User: The target is a Nif11 domain-containing protein from Actinomycetes.

Target sequence: MTQTAVSSFTAQQVAEAEKAAQTLEALVARLGSDESFAAALKDKPRKTLADAGIVIEKESMESLMLVDAERFDRACELLFDLVDSDFLITMSTPSCG

Starting antibody Fv, numbered sequentially along each chain: VH: QVQLVESGPEMRKPGESLKISCKTSGYSFTGRHIAWVRQLPGKGLQWMGIIHPLNGNTRYHPSVQGHVTMSTDSSLTTAYLQWSSLKASDTGIYYCARVLFGLGVWGGMDSWGQGTLVTVSS VL: DIQLTQSPDSLAVSLGERATINCKSSQSLLHDFFEMNALAWYQHKSGQPPKLLFFWASIRVSGVSDRFSGSGSGTDFTLTIDNLQAEDVALYYCQHSLGRSVNFGQGTKLEIK

Modelled complex:
Amino acid sequence: MTQTAVSSFTAQQVAEAEKAAQTLEALVARLGSDESFAAALKDKPRKTLADAGIVIEKESMESLMLVDAERFDRACELLFDLVDSDFLITMSTPSCG
Amino acid sequence: QVQLVESGPEMRKPGESLKISCKTSGYSFTGRHIAWVRQLPGKGLQWMGIIHPLNGNTRYHPSVQGHVTMSTDSSLTTAYLQWSSLKASDTGIYYCARVLFGLGVWGGMDSWGQGTLVTVSS
Amino acid sequence: DIQLTQSPDSLAVSLGERATINCKSSQSLLHDFFEMNALAWYQHKSGQPPKLLFFWASIRVSGVSDRFSGSGSGTDFTLTIDNLQAEDVALYYCQHSLGRSVNFGQGTKLEIK
Repeated sequence: MTQTAVSSFTAQQVAEAEKAAQTLEALVARLGSDESFAAALKDKPRKTLADAGIVIEKESMESLMLVDAERFDRACELLFDLVDSDFLITMSTPSCG
Repeated sequence: QVQLVESGPEMRKPGESLKISCKTSGYSFTGRHIAWVRQLPGKGLQWMGIIHPLNGNTRYHPSVQGHVTMSTDSSLTTAYLQWSSLKASDTGIYYCARVLFGLGVWGGMDSWGQGTLVTVSS
Repeated sequence: DIQLTQSPDSLAVSLGERATINCKSSQSLLHDFFEMNALAWYQHKSGQPPKLLFFWASIRVSGVSDRFSGSGSGTDFTLTIDNLQAEDVALYYCQHSLGRSVNFGQGTKLEIK
């Protein structure tokens, strides 16, 4: 758990964090149990996520990272173990110049 | 309260080995990466690498790959940085830091040790 | 390899005035999946370890004065210090956390004029 003043988080922040965590954890679970999905994600990550309808809103992700950093970190570590570290890094958008 | 306490200053000659330590407290040791950052004389900060204590996974900056080794001991909640053969150019201050999010690189380093001065001279 | 270039290398600003430090990345730091900029700002005072000020370009760490602000996206980022105080004298670094290696900018020295 990050440095938090638990009383300083709103119910909305906590709810958004839970939504993001559940989505991220479901992604991890699917990667571990669905070999064709995992292969598709490695090959075409943006398309695979879009086709599966897997979206986490920015505010929800930010809430998770602030409210429960350990849960976020654990999910990211599991993603790293299930997919190539290059996948996590290459989902970044380098400037085209 | 999160704390990272590093081992004391070290004096060595080129070719000698060295292992410095970073004792952590106040958080779940296996829940976050530990980063090492150095500052060589007259230089800015240089990220050296990260280690995740849960599984031992490491990533090193290319400039130190093969020259240093990072490790952890979860029973002592301690991270280590070691050299098998020091160079004079290794002289500098070495910081350990807790990484805030993700694969150790996404949220920055939110808690730092006090730094270990390593002096390597002929 | 992503390089960060800070400007200026040093600056002197009068007490109570505004200091502006820029950081330019050779590539976009905006992460597609998380939609956050992988950039942090640090303050490094002589004799102390570095102190994290902001992560994701603009998220202030607890305990950092509201005189500080972080802004920018993509390749251009700014750290602004309003109402400059004597205790703000330090080196300031930006740091990206995208790609296989992590790099710091070269640092910006802030002094009181």

All structures and outcomes here are computed predictions, with no laboratory measurement behind them.

Does VH H52Y/G104R with VL D32K favour binding or disfavour it?

Expert: It strongly favours predicted binding, and this design becomes the parent sequence. In CDR-H3, VH G104 has no steady contact, whereas arginine forms salt bridges with target E77 and D81, lies against F80 and hydrogen-bonds to its backbone. VH Y52 touches target E77 more lightly than histidine does.

In CDR-L1, VL K32 gives up aspartate's salt bridge to target R46, and its backbone pairs with target I89 instead of M91. The pose shifts, and VL F33 gains a backbone hydrogen bond to target L88. Arginine plausibly suits the acidic patch, but the replacements share the credit.

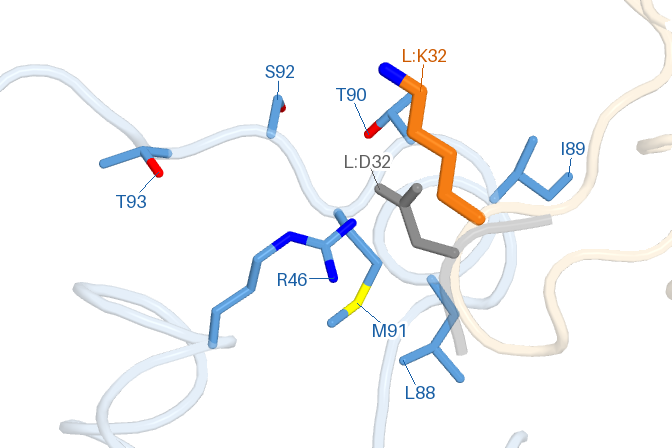
VL D32K, with the old side chain gray and the new orange, beside target R46 and L88 to T93 in blue. Here and below, any dashes link polar atoms that lie close in one sampled model; the description keeps to bonds found in a majority of the models.

User: How would you characterise the impact of VH S28D on the bound state?

Expert: The modelled bound state is stabilised, so the replacement is kept. Both serine and aspartate at this CDR-H1 position only graze target E70, leaving the gain unexplained.

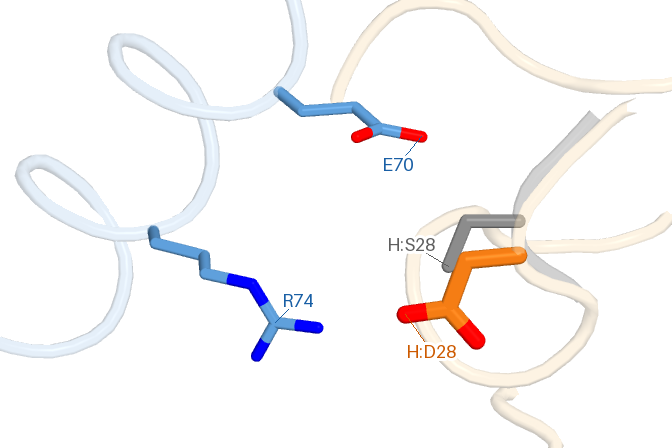
VH S28D with target E70 and R74.

User: Could VH R104V with VL L30F boost binding?

Expert: No, predicted binding drops sharply, and no reliable pose emerges. Valine cannot reproduce the salt bridge from VH R104 to target E77, while VL L30 has only a marginal contact with target I89 to lose. Either replacement could contribute.

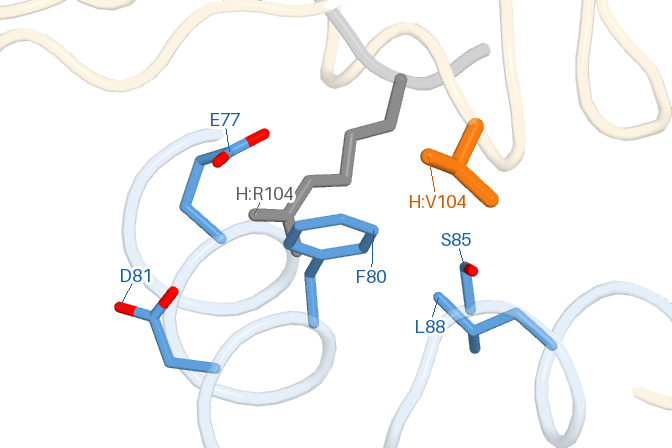
VH R104V with target E77, F80, D81 and S85.

User: Is binding enhanced by VH F101G with VL H31N/K32D?

Expert: No, it is predicted to be diminished. VH F101 rests against target M65, A69, F72 and D73, a surface that glycine hardly reaches. VL N31 trades packing against target L88 and I89 for a hydrogen bond to the L88 backbone, and VL D32 loses the backbone pairing with target I89. Losses on both chains probably matter.

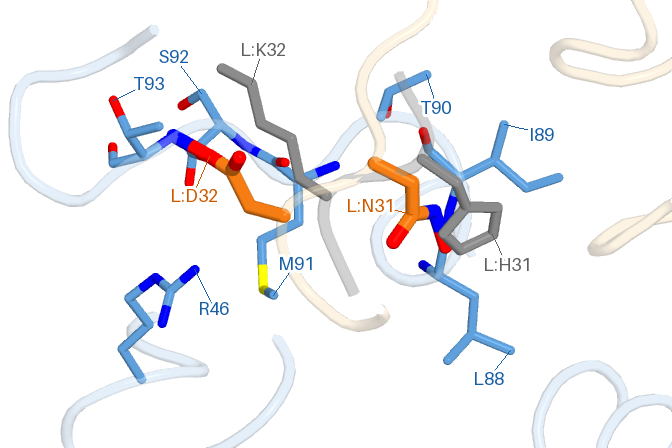
VL H31N/K32D with target R46 and L88 to T93.

User: Does VL F33E/R100N improve complementarity at the interface?

Expert: No, computed binding worsens greatly, with no dependable pose. VL F33 sits among target L24, L27, I56, L79, L88 and M91, a hydrophobic pocket likely to reject glutamate's charge. In CDR-L3, asparagine also cannot keep the salt bridge from VL R100 to target D86.

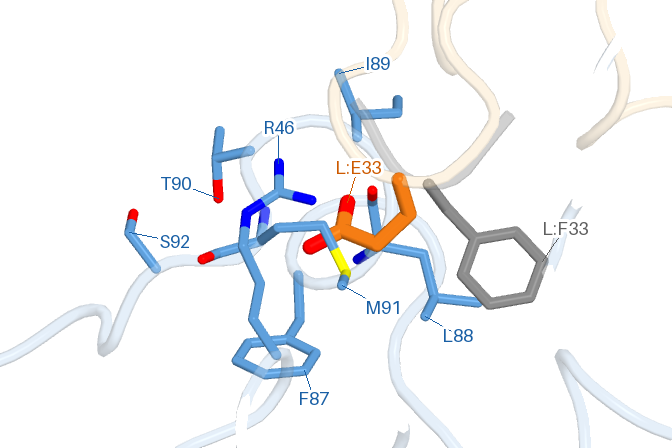
VL F33E laid onto the parent's pose, with target R46 and F87 to S92.

User: Does VH G102L favour binding or disfavour it?

Expert: It heavily disfavours predicted binding, and the pose becomes uncertain. The backbone of VH G102 hydrogen-bonds to target D73, and that close approach may leave little room for a bulky side chain.

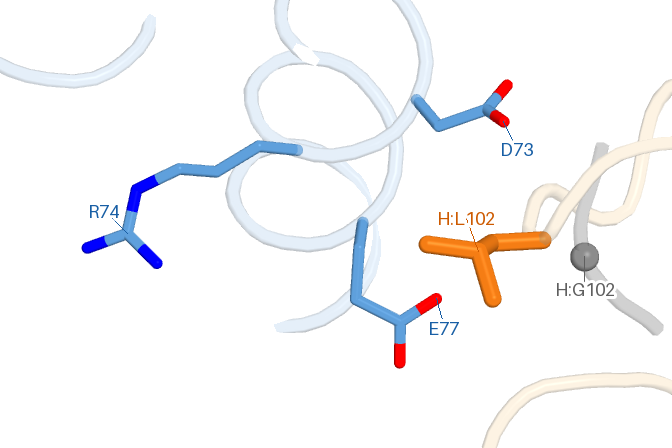
VH G102L with target D73, R74 and E77.

User: How does VH L100Y/F101Q affect the bound state?

Expert: The modelled complex is greatly destabilised. VH Y100 reaches further than leucine, hydrogen-bonding to the target M65 backbone, but VH Q101 loses the ring's packing against target M65 and A69. The pose shifts, breaking the links from VH G102 to target D73 and from VH R32 to target E70. The new contacts apparently cannot compensate.

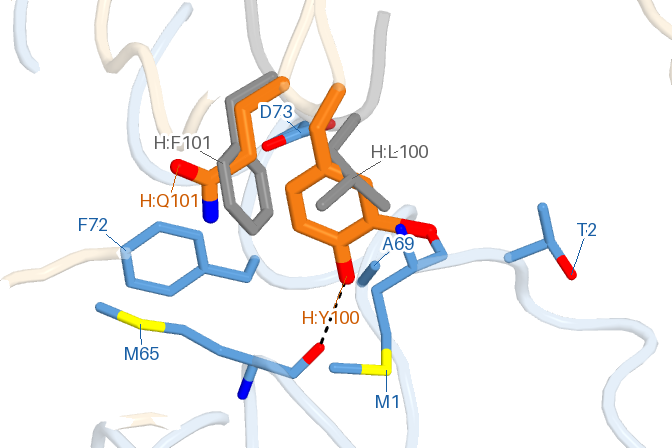
VH L100Y/F101Q with target M65, A69, F72 and D73.

User: Could VH L54I with VL R100N strengthen binding?

Expert: No, it is expected to reduce binding. Neither residue at VH position 54 makes steady contact. VL N100 loses the salt bridge to target D86, and VL H31 comes away from target L88. The missing charge pair is a plausible cause, though this design does not isolate it.

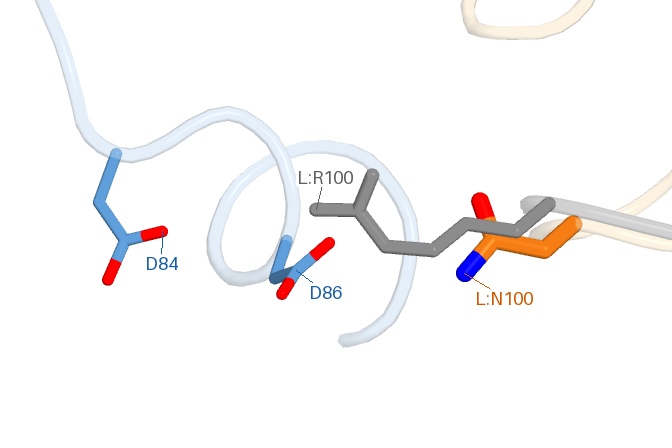
VL R100N with target D84 and D86.

User: Is binding enhanced by VL E35D/G99N?

Expert: Yes, predicted binding is enhanced, and both replacements join the parent sequence. VL D35 gives up glutamate's salt bridge to target R46 and only brushes K58. VL N99 skims target I89, as glycine does, and also D86. These faint contacts do not explain the improvement.

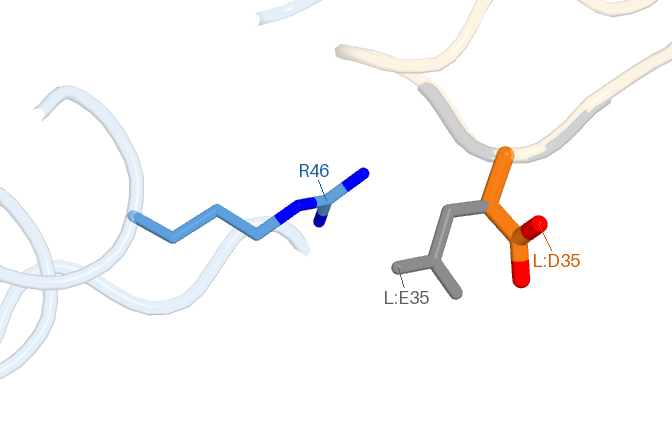
VL E35D with target R46.

User: Does VL I59L/R60Y/L98T improve the fit to the target?

Expert: No, modelled binding is much worse. In CDR-L2, VL L59 keeps target E62 but loses L66, while VL position 60 stays peripheral. VL T98 loses leucine's packing against target I89. The pose shifts and the backbone bonds from VL K32 and F33 disappear, suggesting that the lost hydrophobic contacts help position CDR-L1.

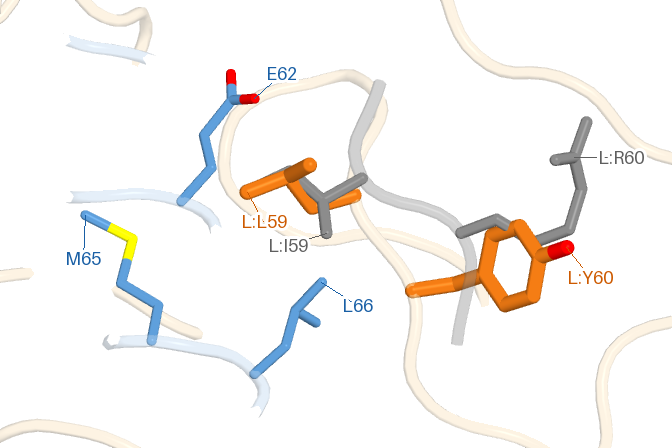
VL I59L/R60Y with target E62, M65 and L66.

User: Does VH L103S with VL K32Y/M36K favour binding or disfavour it?

Expert: It strongly disfavours computed binding, and the antibody adopts a different pose. VH S103 adds hydrogen bonds to target D73 and E77, and VL K36 pairs with target E62. However, VL M36's packing across target K58, E62 and M65 is gone, as is VL K32's backbone bond to target I89. The added polar contacts seem a poor exchange.

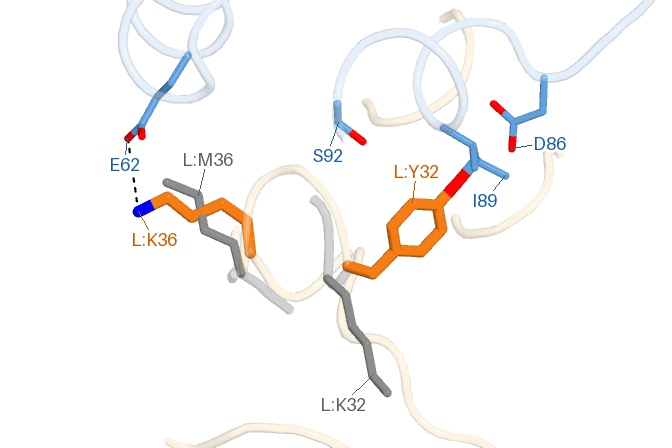
VL K32Y/M36K with target E62, D86, I89 and S92, the parent laid onto the new pose.

User: What does VH F101Y/L103A do to the bound state?

Expert: It is predicted to be greatly destabilised. VH Y101 keeps the ring's contacts and adds a hydrogen bond to the target M65 backbone, while VH A103, like leucine, hardly meets target E77. Nothing local explains the drop, although VL K32 loses packing against target I89, and VL F55 against target L66.

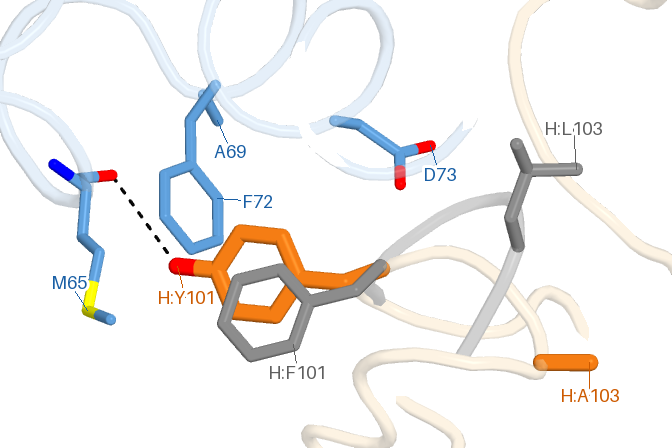
VH F101Y/L103A with target M65, A69, F72 and D73, the parent laid onto the new pose.

User: Could VH R104N boost binding?

Expert: No, expected binding falls steeply. Asparagine still lies against target F80 but loses the salt bridge to E77. Because this replacement comes alone, it suggests that arginine's charge and reach matter here.

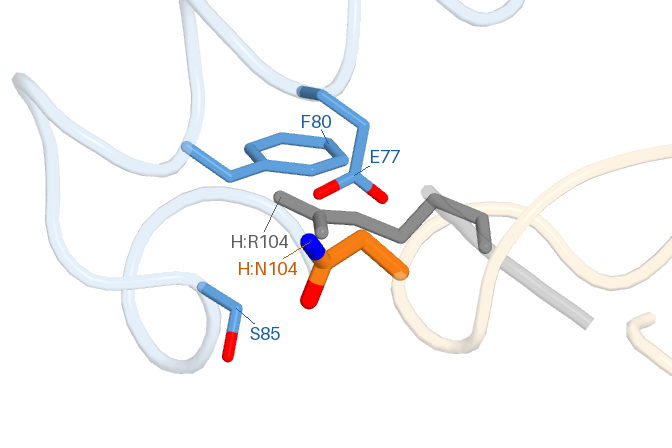
VH R104N with target E77, F80 and S85, the parent laid onto the new pose.

User: Is binding enhanced by VH Y52R/L103D?

Expert: Yes, it is enhanced in the prediction, and this design becomes the parent sequence. In CDR-H2, VH Y52 has no steady contact, whereas arginine forms a salt bridge with target E77. VH D103 puts a negative charge near that same glutamate, which would normally repel it. The new bridge may outweigh that cost, but the effects are not separated.

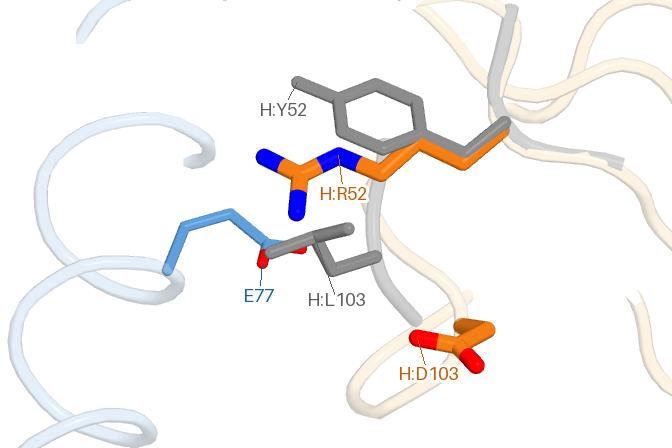
VH Y52R/L103D with target E77, the previous parent laid onto the new pose.

User: Does VL F34I improve complementarity?

Expert: No, predicted binding worsens severely, with no trustworthy pose. VL F34 presses against target M61 and F72, and the smaller, branched isoleucine probably cannot span them as the flat ring does.

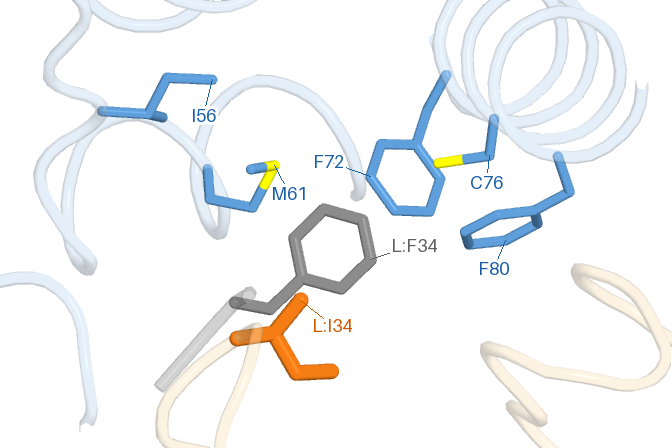
VL F34I with target I56, M61, F72, C76 and F80.

User: Does VH G102I favour binding or disfavour it?

Expert: It strongly disfavours modelled binding. Isoleucine keeps the backbone bond to target D73 and adds packing against E77 and F80, but the pose shifts and VH R104 loses its salt bridges to target E77 and D81. As with leucine, bulk here appears to unseat the loop.

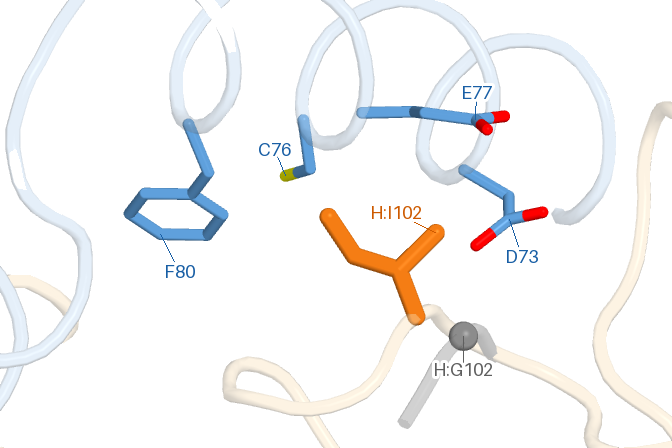
VH G102I with target D73, C76, E77 and F80.

User: How would you characterise the impact of VH F101H?

Expert: The computed bound state is greatly destabilised. Histidine touches the same target residues, M65, A69, F72 and D73, though VH R104 loses packing against target S85, and VL F33 against target L24. The contacts explain little, but a more polar ring may suit this mostly hydrophobic patch poorly.

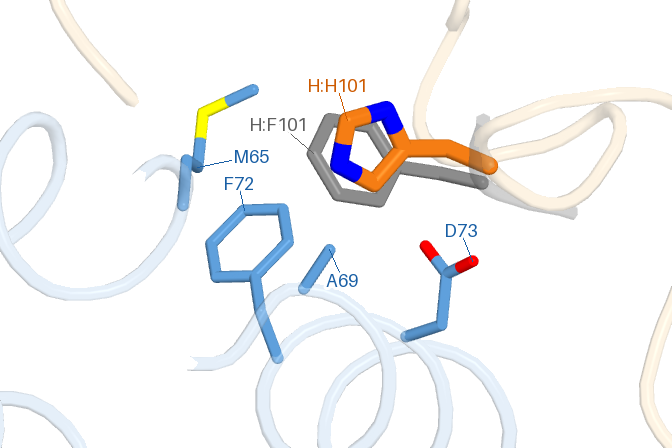
VH F101H with target M65, A69, F72 and D73.

User: Which design is best overall, and what does this target want from a binder?

Expert: The best carries VH S28D/H52R/L103D/G104R and VL D32K/E35D/G99N. It is predicted to bind far better than the start, with a confidently modelled interface.

Its sequence is: VH: QVQLVESGPEMRKPGESLKISCKTSGYDFTGRHIAWVRQLPGKGLQWMGIIRPLNGNTRYHPSVQGHVTMSTDSSLTTAYLQWSSLKASDTGIYYCARVLFGDRVWGGMDSWGQGTLVTVSS VL: DIQLTQSPDSLAVSLGERATINCKSSQSLLHKFFDMNALAWYQHKSGQPPKLLFFWASIRVSGVSDRFSGSGSGTDFTLTIDNLQAEDVALYYCQHSLNRSVNFGQGTKLEIK

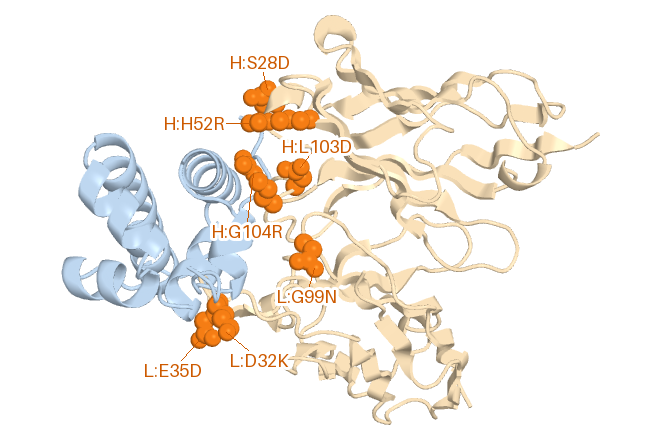
The final complex, with the target pale blue, the binder pale orange and side chains that differ from the start as orange spheres.

The predictions favour long, positive side chains facing the target's acidic residues: VH R104 at target E77 and D81 and, on less direct evidence, VH R52 at target E77 and VL R100 at target D86.

They favour phenylalanine on the hydrophobic surfaces: VH F101 against target M65, A69 and F72, VL F34 against target M61 and F72, and probably VL F33 in the leucine-rich pocket. The backbone bonds from VL K32 and F33 to target I89 and L88 also appear worth preserving, along with nonpolar packing from VL M36, I59 and L98.

They disfavour bulk in place of VH G102, shorter neutral residues at VH R104, more polar residues at VH F101 and loss of the ring at VL F34. An extra hydrogen bond or salt bridge seems not to help when it comes at the expense of this packing.